Side-chain swaps in a nanobody against a monooxygenase

The target is antibiotic biosynthesis monooxygenase from an Acidimicrobiia bacterium.

Target sequence: MIVIAGTGSLPPENTEAFMAAANEMAAASRAEDGNIEYCFSVEAPGKVRFFEIWESEEALGAHFTAPHIAAFGAAINELGITGMDGKKYEVASVSPLFG

Starting nanobody, numbered sequentially along its chain: DVQLVESGGGLVQAGGSLRLSCAASGFDFWNPFEYWGRQAPGKGREWVSGINIVVGKTAYASSVKGRFTISRDNAKNTLYLQMNNLKPEDTALYYCVKDMSSTNLDEPSDDDNAYWGQGTQVTVSS

In silico complex, binder last:
Amino acid sequence: MIVIAGTGSLPPENTEAFMAAANEMAAASRAEDGNIEYCFSVEAPGKVRFFEIWESEEALGAHFTAPHIAAFGAAINELGITGMDGKKYEVASVSPLFG
Amino acid sequence: DVQLVESGGGLVQAGGSLRLSCAASGFDFWNPFEYWGRQAPGKGREWVSGINIVVGKTAYASSVKGRFTISRDNAKNTLYLQMNNLKPEDTALYYCVKDMSSTNLDEPSDDDNAYWGQGTQVTVSS
């Protein structure tokens, strides 16, 4: 189980355009085999947060070959994204927070 | 501002080795694919190797498989190409590519979303 999480920065005026593309990307990604979670949220104007959970490295690798990856890259290329700070976490265990 | 800077080229005798580096800066990409390409004098561009920097999968052109190794140091944002058992036909300008719309290991997109380095010359003498 793999978690991908982080933040990105962009000009505040581009936040809405980014989220439009990101929501389409997230919807397509949630339909992929081995996706458990995929979402973007606005933390503040010009700052977005992303969070993904994948069943395996194999599922994550296949995700990067999907057509919606190319579409997303093209859609955000001119939006002035900076400060992208993403990490890959290998999950040791999962349990309900409140048992 | 996105920049790709290659280094490590030079003159080497056949059978020798070189390690190329591609230092990346200004990158904020969602796309994990990075590539090495080359262009010999009077020839078109040739794909050499690709890597998915998130999951570590790699691919190589048949002409270099077993001799060249692509790798990435993600902490340093640096792509490498270790070239062993070099041959005169490996003589070329070597360049790295990063692109936001790629979906495979073996074909960088040839569109406005791609970023190309200036290249580093490798010359292999017999």
């Amino acid at each position: 189980m793999i978690v991908i999480a982080g933040t990105g920065s962009l000009p505040p005026e581009n936040t809405e355009a980014f989220m439009a593309a990101a929501n389409e990307m997230a919807a397509a990604s949630r339909a992929e085999d081995g996706n458990i979670e995929y979402c973007f949220s606005v933390e503040a104007p010009g700052k977005v947060r992303f969070f993904e959970i994948w069943e395996s490295e194999e599922a994550l690798g296949a995700h990067f070959t999907a057509p919606h990856i190319a579409a997303f890259g093209a859609a955000i290329n001119e939006l002035g994204i900076t400060g992208m700070d993403g990490k890959k976490y290998e999950v040791a265990s999962v349990s309900p927070l409140f048992g | 501002d996105v920049q790709l800077v290659e280094s490590g080229g030079g003159l080497v005798q056949a059978g020798g080795s070189l390690r190329l580096s591609c230092a990346a800066s200004g990158f904020d990409f969602w796309n994990p694919f990075e590539y090495w390409g080359r262009q010999a004098p009077g020839k078109g561009r040739e794909w050499v190797s690709g890597i998915n920097i998130v999951v570590g999968k790699t691919a190589y052109a048949s002409s270099v498989k077993g001799r060249f190794t692509i790798s990435r140091d993600n902490a340093k944002n640096t792509l490498y190409l270790q070239m062993n058992n070099l041959k005169p036909e490996d003589t070329a300008l070597y360049y790295c590519v990063k692109d936001m719309s790629s979906t495979n290991l073996d074909e960088p997109s040839d569109d406005d979303n791609a970023y190309w380095g200036q290249g580093t010359q490798v010359t292999v003498s017999s």

All structures and changes in binding described here are computed, and none has been checked by measurement.

What happens when the nanobody receives Asp28Asn/Asn113Leu, in CDR1 and CDR3 respectively?

Prediction: The pair is expected to enhance affinity, and this variant becomes the reference, the design on which further swaps are made and judged. Asp28 lies against target Met84 and hydrogen-bonds to its backbone, whereas Asn28 rests on target Ile81. Leu113 gives up a hydrogen bond to target Asn77 but stays against it and reaches Ala74. Shedding a charge or covering more nonpolar surface could each help, so neither swap gets sole credit.

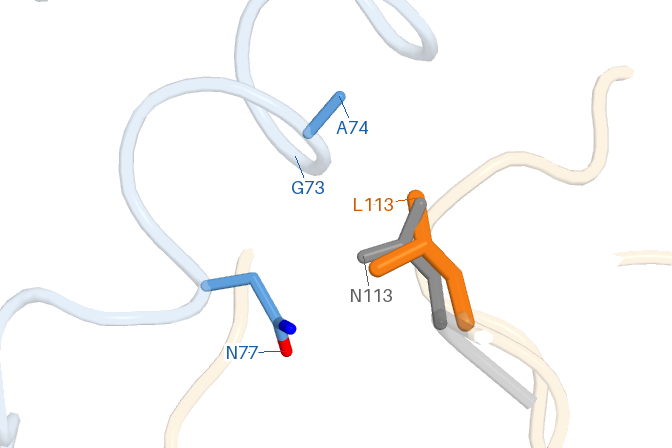
Asn113Leu beside target Gly73, Ala74 and Asn77, with the old side chain gray, the new one orange and target residues blue. These views use one predicted model apiece and draw its polar contacts as dashes; the discussion ignores those that don't recur across predictions.

How does Met100Leu/Leu113Asn in the binder's CDR3 compare?

Prediction: The combination is predicted to be harmless but no help, so the reference stays. Met100 only grazes target Ile69, Gly73 and Asn77, while Leu100 settles against Asn77. Asn113 recovers its hydrogen bond to that residue and leaves target Ala74. The effects may be small, or they may cancel.

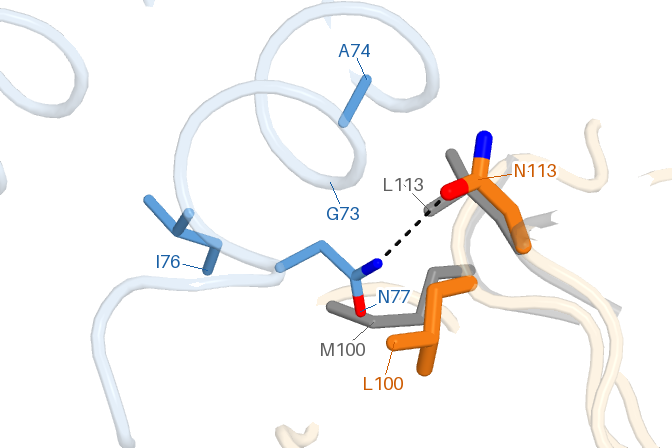
Met100Leu/Leu113Asn with target Gly73, Ala74, Ile76 and Asn77.

What does Asn52Arg do in the binder's CDR2?

Prediction: This variant is far less likely to bind, by the model, and is dropped. Asn52 just brushes target Phe64, and with arginine there is no reliable placement of the nanobody. A long, charged side chain probably fits poorly beside this aromatic part of the target.

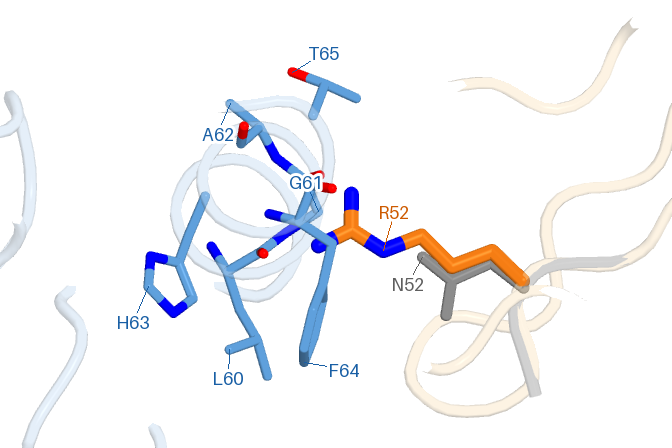
Asn52Arg, overlaid on the reference pose, beside target residues Leu60 to Thr65.

And Ser101Val, in the binder's CDR3?

Prediction: The swap is predicted to be helpful and joins the reference. Ser101 touches target Ala70; valine keeps that contact and extends to Gly73 and Ala74. Alanine and glycine leave a shallow, nonpolar patch on a helix, which a compact branched hydrocarbon plausibly covers better than a hydroxyl group does.

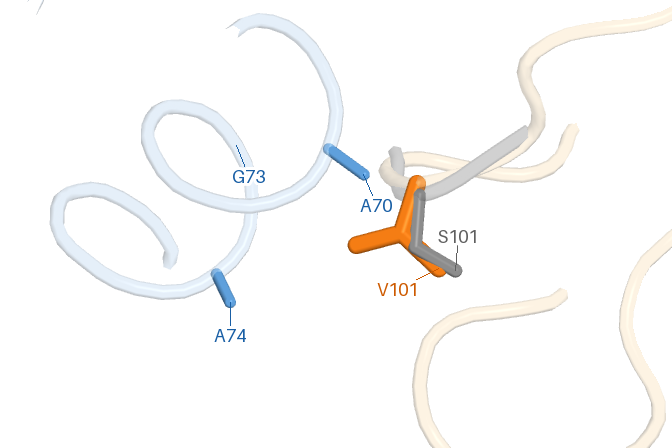
Ser101Val with target Ala70, Gly73 and Ala74.

What follows from Phe27Trp/Tyr115Pro, in the binder's CDR1 and CDR3?

Prediction: Together they are expected to reduce affinity sharply, and neither is kept. Phe27 has no lasting contact with the target, while Trp27 reaches target Ile81. Proline loses the light touch of Tyr115 on target Asn77, and binder Leu113 also comes away from Asn77. Proline's restricted backbone may distort the base of CDR3, though the tryptophan could share the blame.

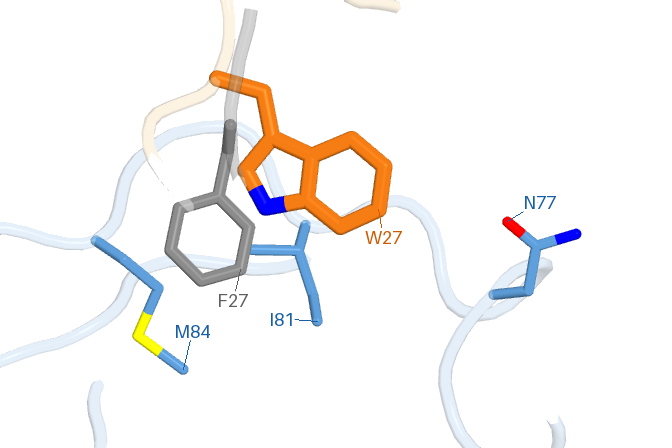
Phe27Trp with target Asn77, Ile81 and Met84.

How does the nanobody fare with Phe27Trp/Thr103Lys?

Prediction: It is less likely to bind, by the model, so the reference stands. Here neither ring at position 27 holds a contact with the target. In CDR3, Thr103 sits against target Thr65, whereas lysine lies against Ala70, which offers its charge no partner. Trp27 appears in both this setback and the previous one, but never alone, so its share is uncertain.

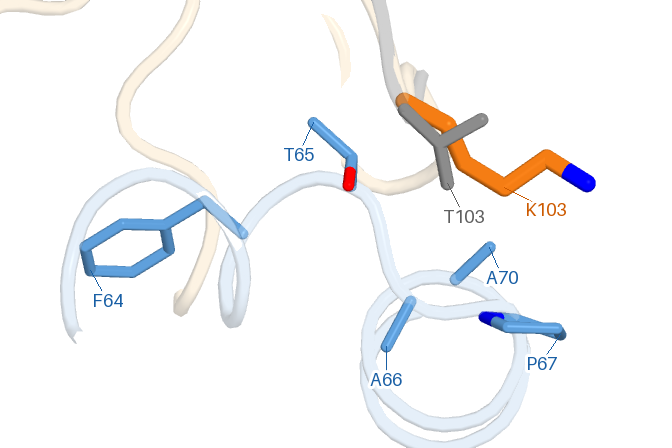
Thr103Lys near target Phe64, Thr65, Ala66, Pro67 and Ala70.

What about Met100Phe by itself, in the binder's CDR3?

Prediction: Affinity is expected to stay about the same, and the swap is not adopted. Methionine skims target Gly73 and Asn77, and the phenyl ring rests more fully on Asn77. A closer contact with this polar side chain seems to earn little by itself.

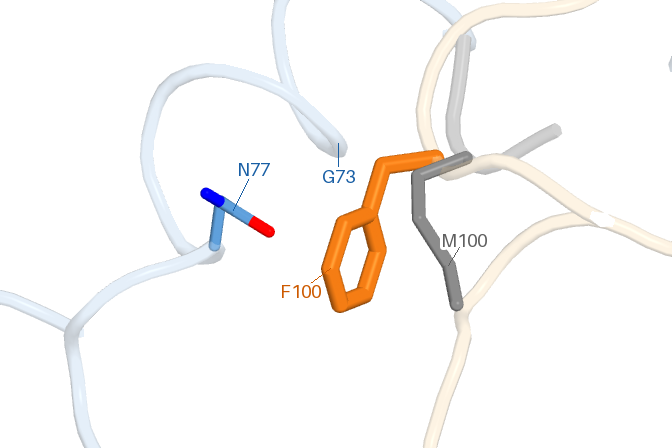
Met100Phe with target Gly73 and Asn77.

What does the double swap Phe29Leu/Met100Phe give?

Prediction: This nanobody is more likely to bind, by the model, and becomes the reference. Phe100 now lies on both target Gly73 and Asn77, which methionine only skims, and binder Asn28 gains a contact with target Ile81. Position 29 in CDR1 makes no steady target contact with either side chain. Since Met100Phe alone is neutral, Leu29 appears to make the difference, alone or together with Phe100, perhaps by changing how CDR1 settles.

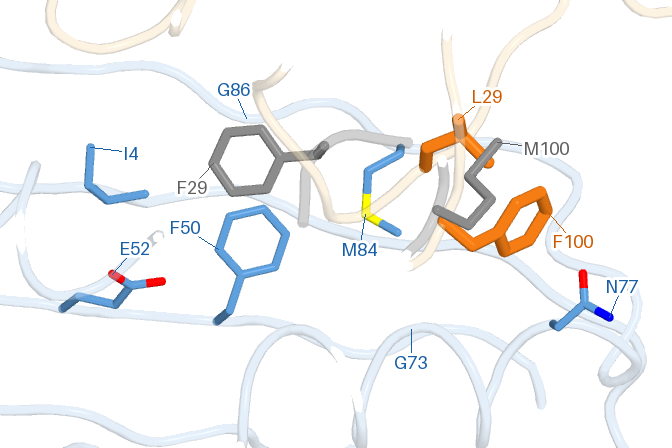
Phe29Leu/Met100Phe with target residues including Phe50, Gly73, Asn77 and Met84.

Where does Pro32Arg/Phe100Leu, in CDR1 and CDR3, take the binder?

Prediction: The pair is predicted to be very harmful and is discarded. In the reference, Pro32 sits against target Phe64 and Phe100 against target Gly73 and Asn77; the variant has no dependable bound arrangement. Leu100 appeared earlier in a neutral variant, so suspicion falls on trading a rigid, nonpolar proline for a flexible, charged arginine.

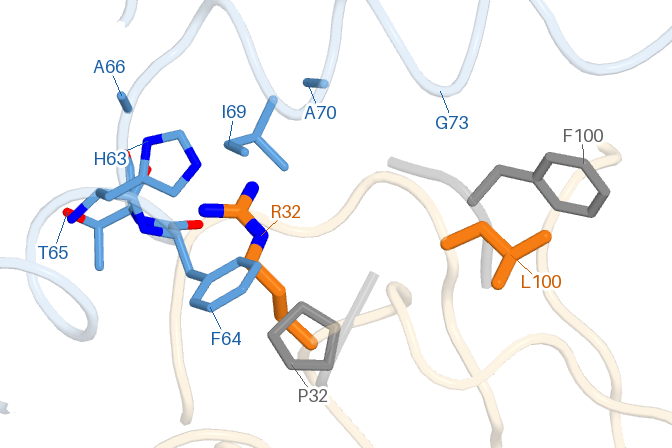
Pro32Arg/Phe100Leu, overlaid on the reference pose, with target residues including Phe64, Ile69 and Gly73.

What is the effect of Ser102Gly/Leu113Arg in the binder's CDR3?

Prediction: These swaps are expected to reduce affinity and are left behind. Glycine, like serine, only brushes target Phe64. Arg113 keeps leucine's contact with target Asn77 and adds Ala74, but binder Thr103 loses hold of target Thr65. Glycine may loosen the loop, or the new charge may be poorly accommodated.

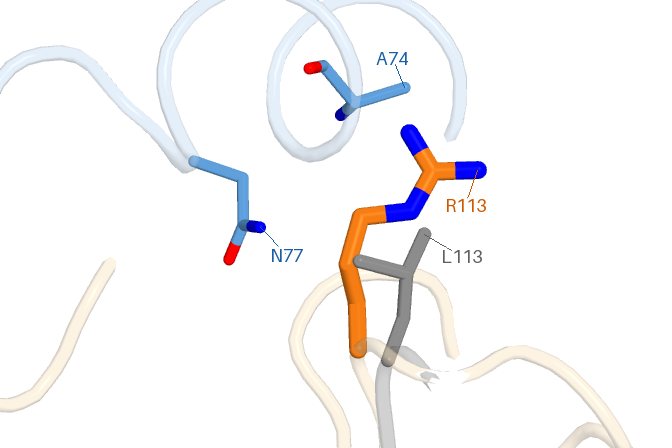
Leu113Arg with target Ala74 and Asn77.

Suppose the nanobody carries Phe33His/Ser102Phe, in CDR1 and CDR3. What then?

Prediction: The model makes binding far less likely, and the reference is unchanged. Phe33 leans on target Phe64 and Ser102 lightly touches it, but the variant cannot be placed with confidence. Histidine makes an aromatic contact more polar, while Phe102 adds bulk beside the same target ring. Either could be responsible.

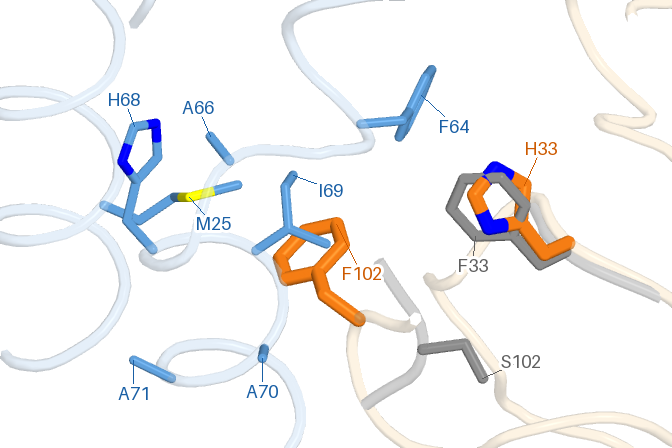
Phe33His/Ser102Phe, overlaid on the reference pose, with target residues including Met25, Phe64 and Ile69.

How does Pro32Leu in the binder's CDR1 turn out?

Prediction: A large loss of affinity is expected, so proline stays. Pro32 rests on target Phe64, and with leucine no convincing complex emerges. Both residues are nonpolar, which suggests that proline's compact shape or its restraint on the backbone is what matters.

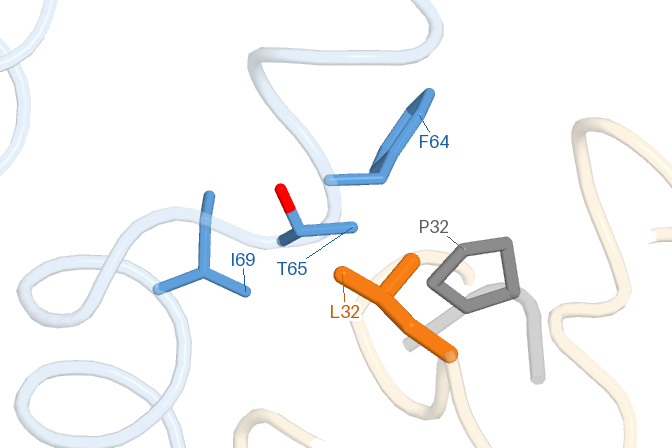
Pro32Leu with target Phe64, Thr65 and Ile69.

What comes of Asn28Lys/Asn31Tyr, both in the binder's CDR1?

Prediction: The swaps are predicted to be strongly harmful and are not retained. In the current reference, Asn28 nestles against target Ile81, Gly83 and Met84 and hydrogen-bonds to the backbone of Thr82 and Met84. Lys28 has only a contact with Thr82 and a backbone-to-backbone bond with Met84. Tyr31 loses the faint touch of Asn31 on target Ile69.

Elsewhere, binder Leu29 reaches target Ile81 and Leu113 reaches Gly73, but binder Trp30, Phe100 and Val101 lose target Phe40, Asn77 and Ala74 respectively. The whole interface seems to shift.

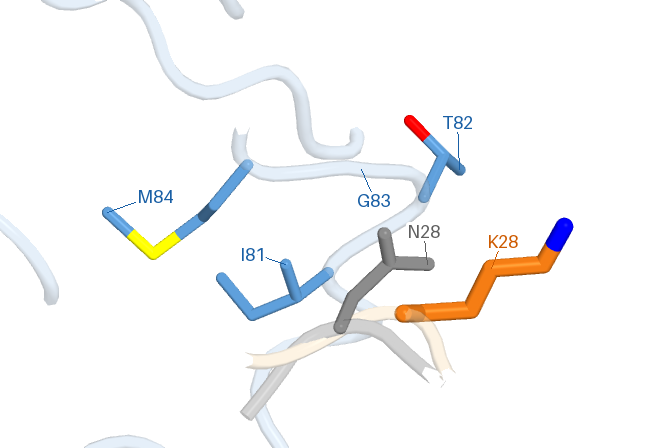
Asn28Lys with target Ile81, Thr82, Gly83 and Met84.

And Asn28Thr/Asn52Leu, in the binder's CDR1 and CDR2?

Prediction: By the model, this variant is much less likely to bind, and it is set aside. Thr28 hydrogen-bonds to the backbone of target Ile81 and touches Thr82, losing asparagine's hold on Met84. Leu52 presses against target Gly61 and Phe64, where Asn52 only grazes Phe64. Asparagine's amide, able to donate and accept hydrogen bonds, may suit the target's strand especially well, though crowding at position 52 could also contribute.

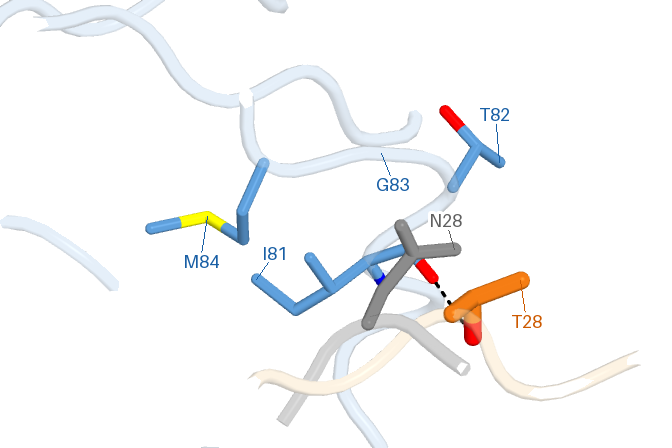
Asn28Thr with target Ile81, Thr82, Gly83 and Met84.

What does Pro32Arg do to the nanobody on its own?

Prediction: It is expected to reduce affinity greatly and is rejected. The contact of Pro32 with target Phe64 gives way to an uncertain pose. Arginine is therefore enough to account for the earlier result with Phe100Leu. As leucine also fares badly here, losing proline is a likelier cause than charge alone.

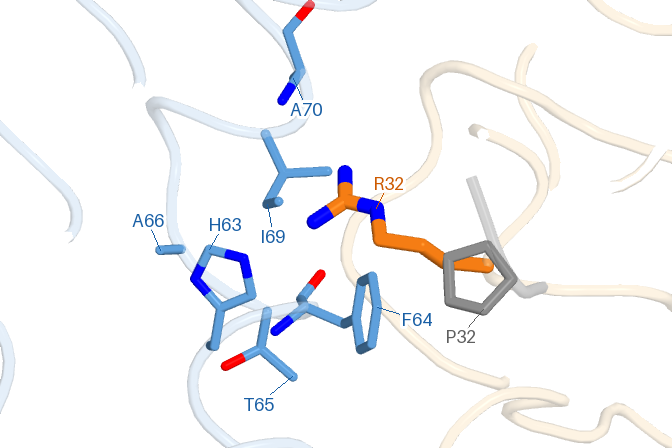
Pro32Arg, overlaid on the reference pose, near target His63, Phe64, Ile69 and their neighbors.

How does Val55Phe play out in the binder's CDR2?

Prediction: The swap is predicted to be very harmful, and valine stays. Val55 covers target Leu60 and Gly61; phenylalanine adds Glu57 and Phe64. Binder Trp30 also gains target Phe18 and Ile76, and binder Val54 comes against target Lys88. However, binder Asn28 loses target Ile81, Gly83 and its hydrogen bond to Met84. The larger ring may tilt the nanobody, adding contacts at the expense of more valuable ones.

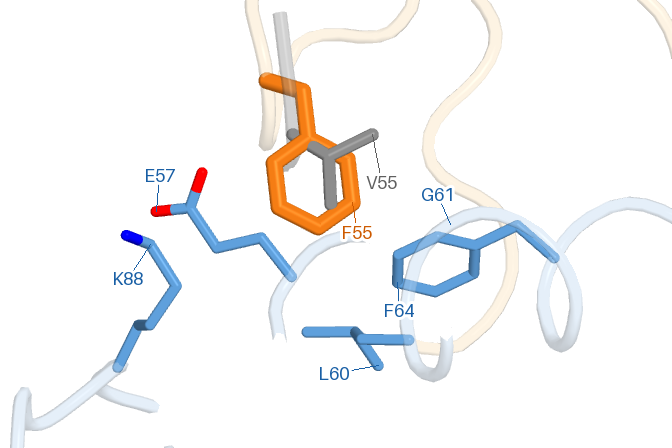
Val55Phe with target Glu57, Leu60, Gly61, Phe64 and Lys88.

What happens with Val55Pro/Leu113Phe, in the binder's CDR2 and CDR3?

Prediction: Binding is far less likely, by the model, and the reference holds. Val55 lies on target Leu60 and Gly61, and Leu113 on target Asn77, but the variant finds no trustworthy pose. Proline could bend CDR2 beside the backbone hydrogen bond from binder Val54 to target Lys88, although the bulk of Phe113 cannot be excluded.

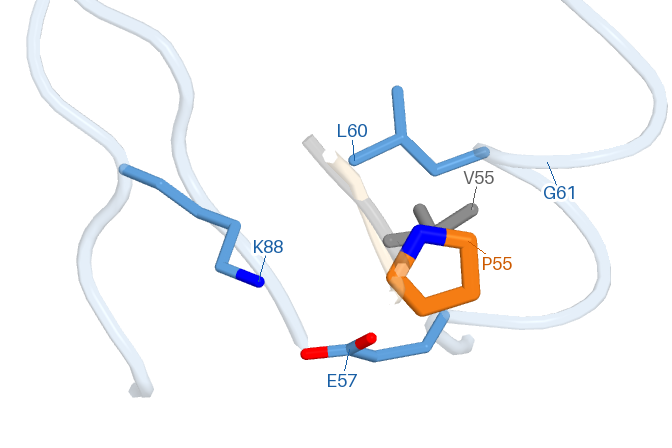
Val55Pro, overlaid on the reference pose, with target Glu57, Leu60, Gly61 and Lys88.

The best design overall carries Asp28Asn/Phe29Leu/Met100Phe/Ser101Val/Asn113Leu. It is far more likely to bind than the starting nanobody, by the model, and its interface is predicted with confidence.

Final sequence: DVQLVESGGGLVQAGGSLRLSCAASGFNLWNPFEYWGRQAPGKGREWVSGINIVVGKTAYASSVKGRFTISRDNAKNTLYLQMNNLKPEDTALYYCVKDFVSTNLDEPSDDDLAYWGQGTQVTVSS

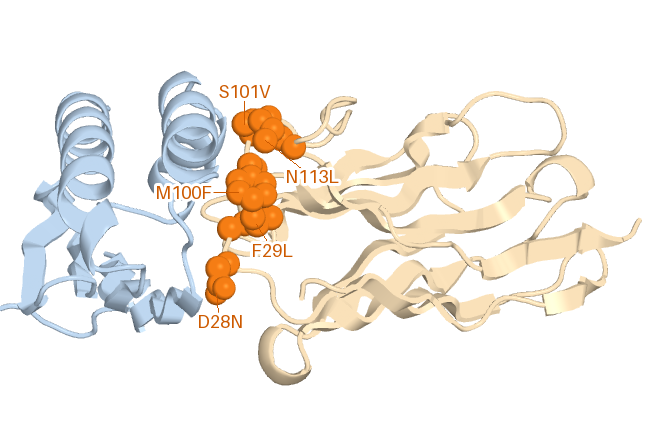
The whole final complex, with the target pale blue, the binder pale orange and side chains that differ from the start as orange spheres.

What, then, does this target want from a binder? In CDR1, the predictions favor a neutral amide at position 28, bonding to the backbone of target Thr82 and Met84, with leucine beside it at 29. Binder Trp30, never swapped, supplies a large ring against target Phe40, Phe50, Phe72 and Met84. Around target Phe64 and Leu60, they favor keeping the binder's closely fitted nonpolar set of Pro32, Phe33, Val54 and Val55, including the backbone bond from Val54 to target Lys88.

In CDR3, the clearest predicted gain is a small hydrophobic side chain, Val101, over target Ala70 and Ala74. Binder Thr103 meets target Thr65, while Phe100 and Leu113 cover target Asn77, though neither is shown to help alone.

The predictions argue against replacing binder Pro32, enlarging positions 52 or 55, and, less directly, adding prolines at 55 or 115. Every variant that introduces lysine or arginine also fares worse, though often alongside another swap. Extra contacts are no guarantee of better predicted binding, especially when they disturb the hold of binder Asn28 on the target's strand.